A nanobody against a Streptomyces antibiotic biosynthesis monooxygenase

The target monooxygenase sequence is: MIIVHGTTHVAPESRDAFLEEAKGTIALSLAEAGCMAYTCSEDITRPGTFHWIEEWADLETFNAHADAAHHLDFIRALADSTRIIRSAPPSGTYFDAEPLDAQRRAAMGFSISSAPGHIPS

The starting nanobody sequence is: QVQLQESGGGLVQPGGSLRLSCAASGDISNALLLGWYRQSPGKQRELVATIVNGEPRIHVYSVKGRFTISRENAKNAWYLQMNSLKPEDTGVYYCHAIFGPYSKSWGQGTQVTVSS

Structure prediction before any mutation:
């Protein structure tokens, strides 16, 4: 599984335009083959900073997304239609990983204190 | 979970027209995406047309200018108008709706066959 964490910094005057464009690309990305997750969330400690989480089944499906017309159109819309301040490239961190289920976590020795209904201190 | 049902498929001669309908069991006015996919024999399912933020889009170059997507919120329905049909448009057509990351629905599919 390919996992991507990205960050976008948005000028206050561009926020509504960014939200509109972002909702469009989220919807189209979620419609792509191999898209397991595609989300954008505002950082509550840094207003105007948005975190992207993407999960792709494999590299082939991620590369198809990277080259998709709607994705390239979104990147161009950010450059032309909004006053967005973005992080310098690379804008994201890439991981090749799989979710750890309870059986695998137990085999690896994850702490029992992280069980559901427990709040670690 | 919103349920979707396609209708309007069938057998048509080349150059003919069909209108596919997708009926939803619930309100579609806040959908992030309303769409139509198709699966041709021996091929993967492909995205044909969408409405996102009220904007219709055609995603398959060969159907641009021939296919049109529209919606009717009052009926919880959206449509694919297919004109100037060709044999290569033959396949199973699926409607799709996305309301959020964890709220996606597919129809059962309707067969479209373009043959003499």

The site comprises a helical stretch of the target, from Glu20 to Ala31, and neighbouring strand residues Met36, Tyr38 and Thr39. The helix presents two glutamates and a lysine, followed by a largely nonpolar surface of Gly24, Ile26, Ala27, Leu28, Leu30 and Ala31. Numbering runs sequentially along each chain. All structures and binding outcomes here are computed, and none comes from an assay. Each candidate is built from the incumbent, the best design so far, and compared with it.

The first candidate carries Asn30→Lys in CDR1 and Lys104→Gln in CDR3. Asn30 has no steady contact, while Lys104 lies against target Leu30 and hydrogen-bonds to its backbone. Predicted affinity is essentially unchanged, and the starting design stays. Lys30 finds no partner and Gln104 only grazes Leu30, which suggests that the hydrogen bond is dispensable.

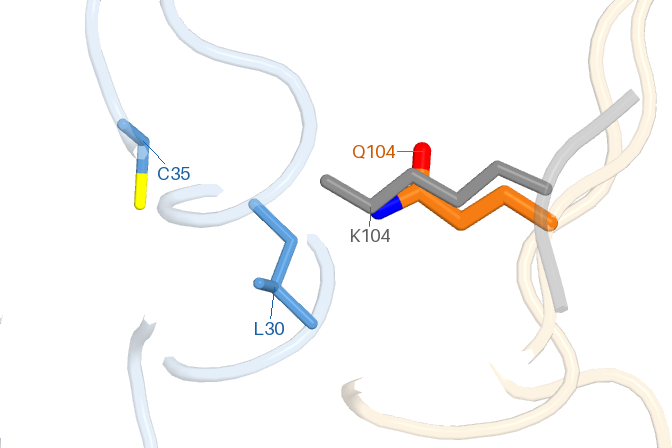
Lys104→Gln near target Leu30 and Cys35, with the old side chain gray, the new one orange and target residues blue. These views use one predicted model apiece and draw its polar contacts as dashes; the text counts only contacts that most of the models share.

The next combines Leu32→Pro and Leu33→Ala in CDR1 with Thr50→Ile in CDR2. Leu33 rests on target Ala27 and Leu28, which Leu32 and Thr50, respectively, only brush. The modelled interface deteriorates, and no reliable binding pose emerges. Alanine would give up nonpolar contact and proline could distort the loop, but their effects cannot be separated.

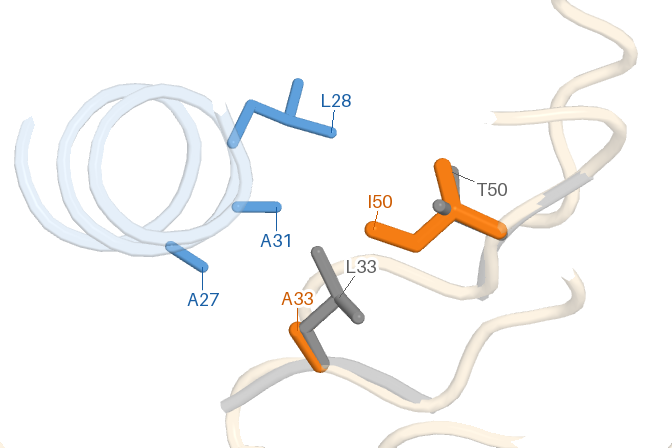
Leu33→Ala and Thr50→Ile, overlaid on the incumbent's pose, with target Ala27, Leu28 and Ala31.

Leu33→Tyr, Asn53→His and Ile98→Tyr then place a ring in each CDR. Besides the Leu33 contacts, they affect a hydrogen bond from Asn53 to the backbone of target Glu20 and the packing of Ile98 against target Leu30 and Ala31. This candidate is a poorer predicted binder, with an uncertain placement. Rings may fit awkwardly where aliphatic side chains lie close to the helix.

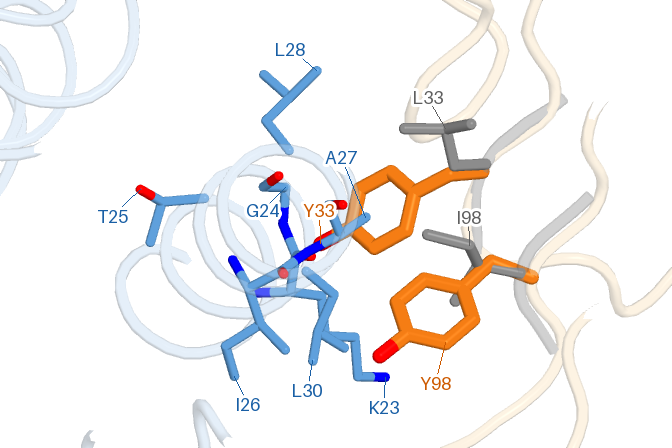
Leu33→Tyr and Ile98→Tyr, overlaid on the incumbent's pose, along target residues Lys23 to Leu28 and Leu30.

Leu32→Val and Asn53→Thr alter a light touch on target Ala27 and the hydrogen bond to target Glu20. The pair is expected to reduce affinity, and the nanobody cannot be positioned with confidence. Both replacements branch close to the backbone and may lack the reach of the originals.

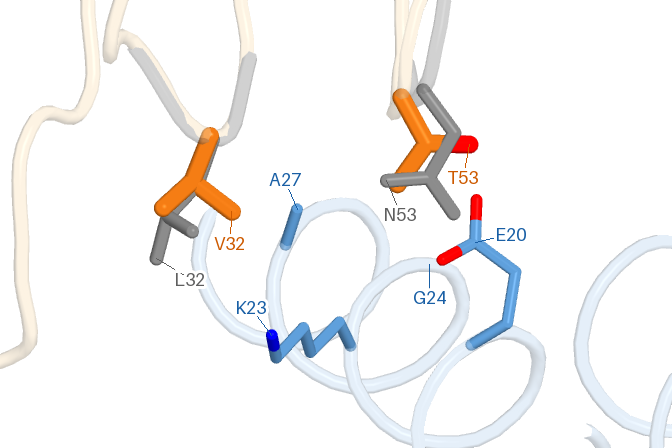
Asn53→Thr and Leu32→Val, overlaid on the incumbent's pose, with target Glu20, Lys23, Gly24 and Ala27.

Leu33→His comes with His59→Leu in CDR2, where the histidine skims target Leu28, one of the two residues under Leu33. Together they are predicted to impair binding, leaving the geometry unresolved. A polar ring at position 33 is plausibly a poor match for target Ala27 and Leu28, though position 59 may contribute.

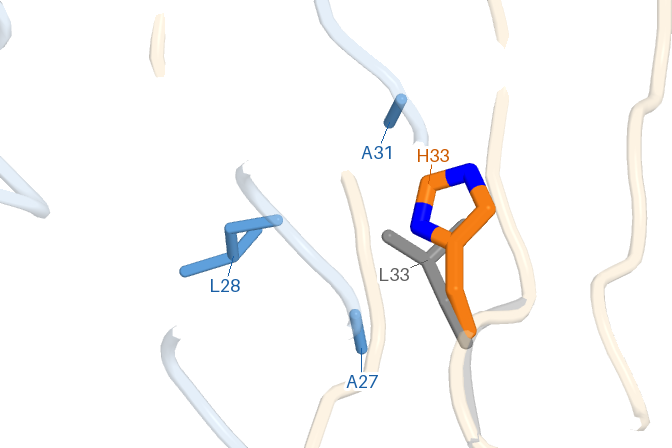
Leu33→His, overlaid on the incumbent's pose, with target Ala27, Leu28 and Ala31.

Ile58→Asn changes a CDR2 residue with no lasting target contact, and Lys104→Arg replaces the lysine bonded to the backbone of target Leu30. The modelled interface improves, and this candidate becomes the incumbent, carrying both substitutions forward. Asn58 remains out of contact, while Arg104 loses the hydrogen bond and lightly touches target Leu30, Cys35 and Met36. These faint contacts do not explain the gain.

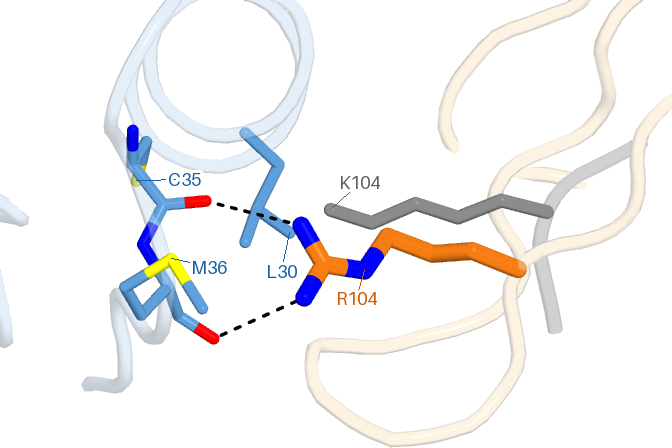
Lys104→Arg with target Leu30, Cys35 and Met36.

Leu32→Tyr and His59→Lys modify two peripheral residues, which graze target Ala27 and Leu28, respectively. The result is a much poorer predicted binder with no dependable pose. A residue that makes little contact may still have little room, so the tyrosine could crowd the helix; a new charge near Leu28 is another possible cost.

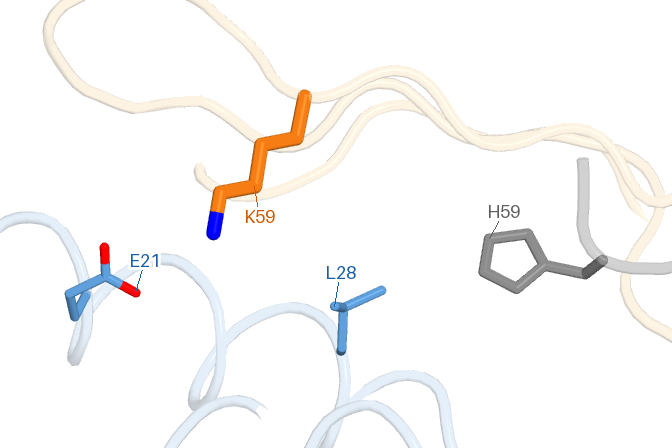
His59→Lys, overlaid on the incumbent's pose, with target Glu21 and Leu28.

In Leu33→Ile with Asn53→Tyr, the leucine on target Ala27 and Leu28 becomes its isomer, and the asparagine bonded to target Glu20 becomes aromatic. Predicted binding is sharply impaired, and the model settles on no clear arrangement. Either the shifted branch point or the bulky ring could spoil the fit.

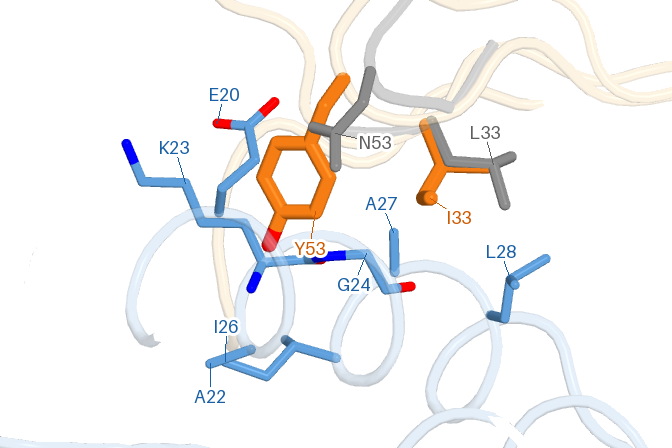
Leu33→Ile and Asn53→Tyr, overlaid on the incumbent's pose, with target residues including Glu20, Gly24, Ala27 and Leu28.

Another candidate joins Glu55→Arg in CDR2 to Tyr102→Phe and Ser103→Asp in CDR3. Of the old residues, only Tyr102 meets the target, glancing off Ala37. The set is expected to enhance affinity, and all three enter the incumbent. Phe102 now packs against target Thr39, while Arg55 and Asp103 make no steady contact. Elsewhere, binder Leu32 gains packing on target Lys23, and binder Ile98 loses it on target Ala31. Removing the hydroxyl may let the ring settle against the strand, although the charge changes could also matter.

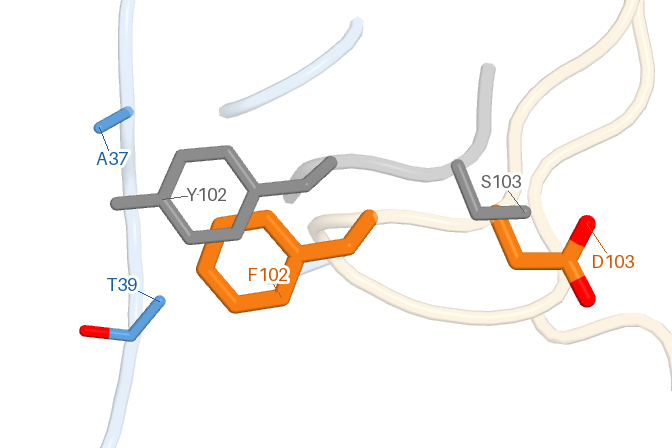
Tyr102→Phe and Ser103→Asp with target Ala37 and Thr39.

Asn53→Lys is paired with Gly100→Thr in CDR3. The asparagine still bonds to the backbone of target Glu20, and the glycine has a marginal contact with target Leu30. This is a better predicted binder and takes over as incumbent with both substitutions. Lys53 forms a salt bridge with target Glu21, and binder Val52 regains packing on target Ala27. Thr100 has no persistent contact. A long, positive side chain suits this acidic end of the helix and is the likelier explanation, though threonine might also stiffen CDR3.

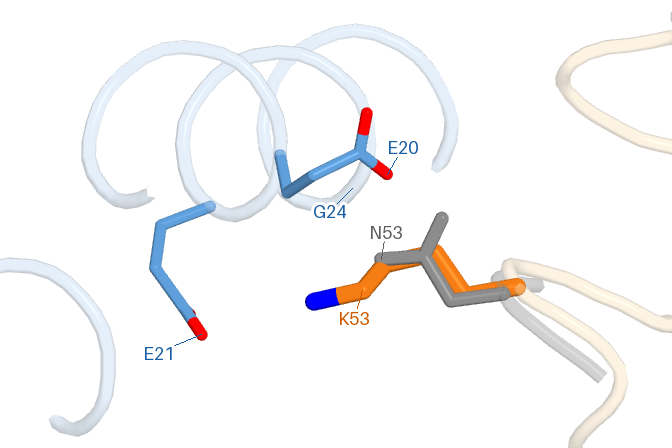
Asn53→Lys with target Glu20, Glu21 and Gly24.

Leu33→Trp, His59→Ile and Phe102→Leu follow. At this stage Leu33 sits on target Ala27, His59 brushes target Leu28, and Phe102 lies against target Thr39. The modelled interface deteriorates severely, with no trustworthy pose. Tryptophan may be too large for the space over Ala27, and leucine may not reproduce the ring's contact with the strand.

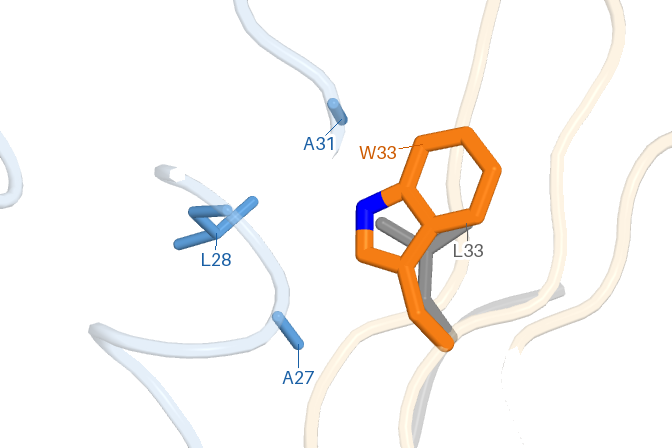
Leu33→Trp, overlaid on the incumbent's pose, with target Ala27, Leu28 and Ala31.

Leu32→Tyr and Lys53→Arg replace the residues that pack on target Lys23 and pair with target Glu21. They are expected to reduce affinity greatly, and the placement becomes uncertain. Since arginine preserves the charge and Tyr32 has already appeared in a candidate without a clear pose, suspicion falls more on the tyrosine.

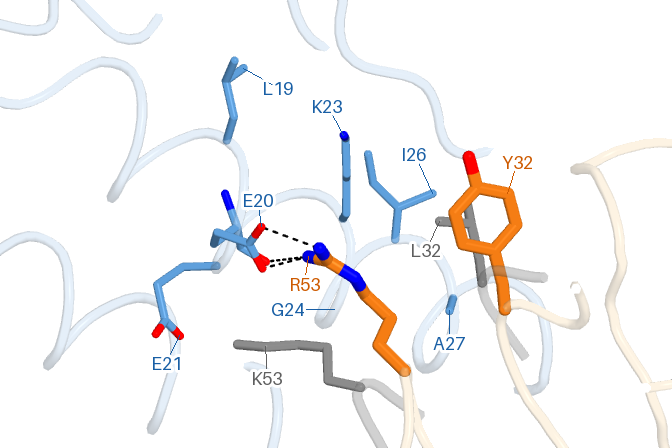
Lys53→Arg and Leu32→Tyr with target residues including Glu20, Glu21, Lys23 and Ala27.

Leu32→Phe revisits the contact with target Lys23, alongside Arg57→Leu in CDR2, where the arginine lies against target Leu28. This candidate is a far poorer predicted binder, again without a convincing pose. Phenylalanine lacks tyrosine's hydroxyl, so any shared problem at position 32 is probably ring bulk. Losing the reach of Arg57 could equally be responsible.

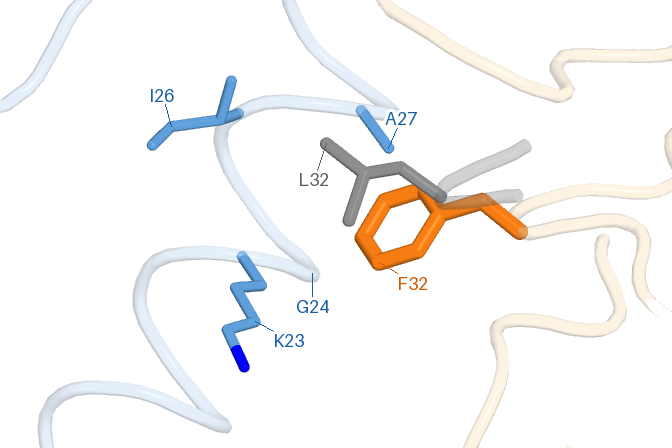
Leu32→Phe with target Lys23, Gly24, Ile26 and Ala27.

Leu33→Ile and Phe102→Trp keep hydrophobic side chains opposite target Ala27 and Thr39, where the old residues pack. The combination is predicted to impair binding heavily, and its contacts cannot be assigned. Both candidates containing Ile33 fare this way, hinting that shape matters as well as hydrophobicity, although the larger ring at 102 may share the blame.

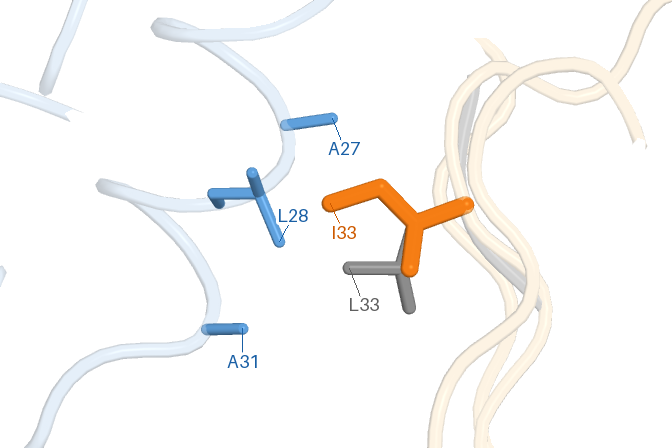
Leu33→Ile, overlaid on the incumbent's pose, with target Ala27, Leu28 and Ala31.

Leu33→Tyr returns with Ile98→Leu, changing the residues that cover target Ala27 and Leu30. Expected affinity falls steeply, and no well-defined complex results. Smaller, isomeric and aromatic replacements for Leu33 have all accompanied the loss of a clear pose. That pattern suggests a snug fit for leucine, though it is never changed alone.

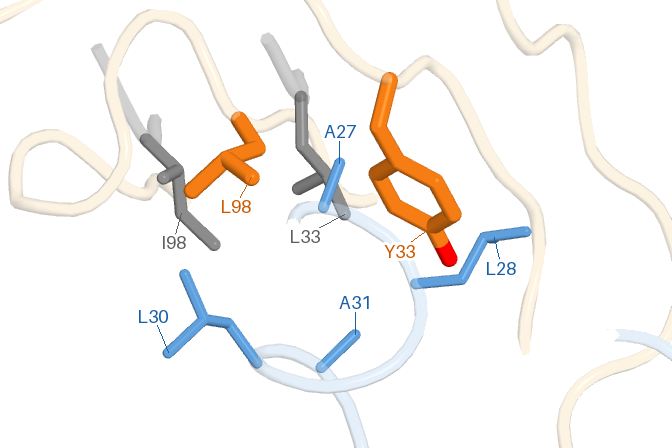
Leu33→Tyr and Ile98→Leu with target Ala27, Leu28, Leu30 and Ala31.

Lys53→Arg is next combined with Pro101→Gln in CDR3. The lysine pairs with target Glu21, and the proline nestles against target Leu30 and Thr39. The modelled interface deteriorates, although a pose persists. Arg53 packs against target Glu20 and forms its salt bridge there instead. Gln101 contacts target Leu30 and Ala37 and hydrogen-bonds to the backbone of target Tyr38. Meanwhile, binder Val52 loses its packing on Ala27, as does Phe102 on Thr39. The new polar bonds apparently fail to repay the lost packing, perhaps because proline holds the loop in shape. Arginine's compatibility with a pose also strengthens the earlier suspicion of Tyr32.

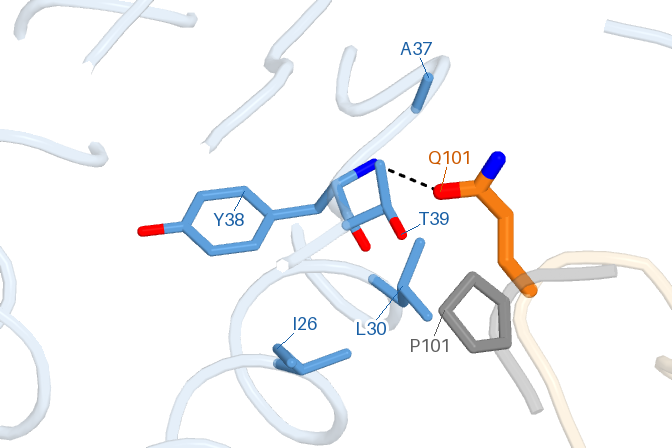
Pro101→Gln with target Ile26, Leu30, Ala37, Tyr38 and Thr39.

Val52→Phe and Lys53→Asn alter adjacent CDR2 residues, the valine lying across target Gly24, Ala27 and Leu28 and the lysine bridging to target Glu21. The pair is predicted to impair binding drastically, leaving no credible pose. Asparagine forfeits the salt bridge but supported a pose in earlier designs, so the likelier cause is phenylalanine overfilling the close approach to Gly24 and Ala27.

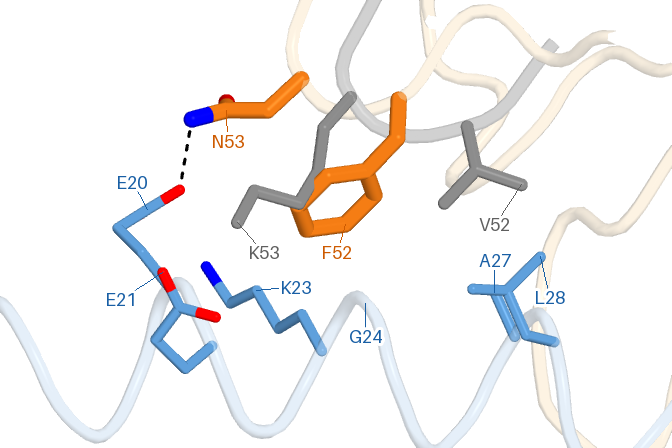
Val52→Phe and Lys53→Asn with target Glu20, Glu21, Lys23, Gly24, Ala27 and Leu28.

The best design overall is the incumbent carrying Asn53→Lys, Glu55→Arg, Ile58→Asn, Gly100→Thr, Tyr102→Phe, Ser103→Asp and Lys104→Arg. It is a far better predicted binder than the starting nanobody, and its interface is modelled with confidence.

Its sequence is: QVQLQESGGGLVQPGGSLRLSCAASGDISNALLLGWYRQSPGKQRELVATIVKGRPRNHVYSVKGRFTISRENAKNAWYLQMNSLKPEDTGVYYCHAIFTPFDRSWGQGTQVTVSS

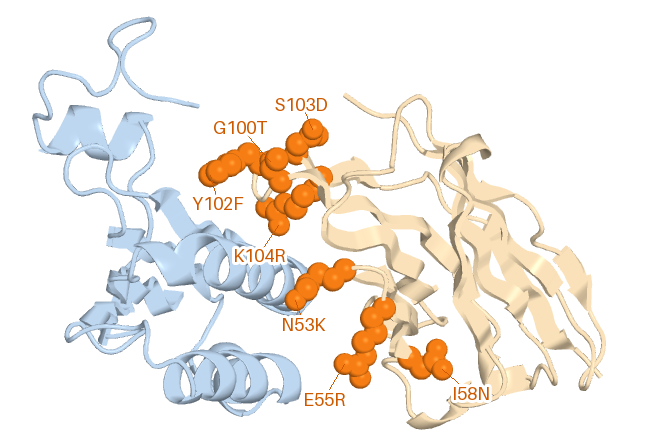
The final complex, with the target pale blue, the binder pale orange and side chains that differ from the start as orange spheres.

Against this target, the predictions favor compact aliphatic side chains along the helix: binder Leu32 on target Lys23, Leu33 on Ala27, Val52 across Gly24, Ala27 and Leu28, and Ile98 on Leu30. Binder Arg57 adds packing on target Leu28. Two framework residues, never varied, meet target Ala31, with Leu47 packing against it and Tyr37 hydrogen-bonding to its backbone. At one end of the site, the models favor lysine at binder position 53, paired with target Glu21. At the other, they favor binder Pro101 against target Leu30 and Thr39, with Phe102 also on Thr39.

The predictions argue against aromatic rings at binder positions 32, 33, 52 and 98, against reshaping Leu33, and against trading established packing for new polar bonds. Because substitutions always come in groups, these preferences are inferences from recurring patterns and contacts.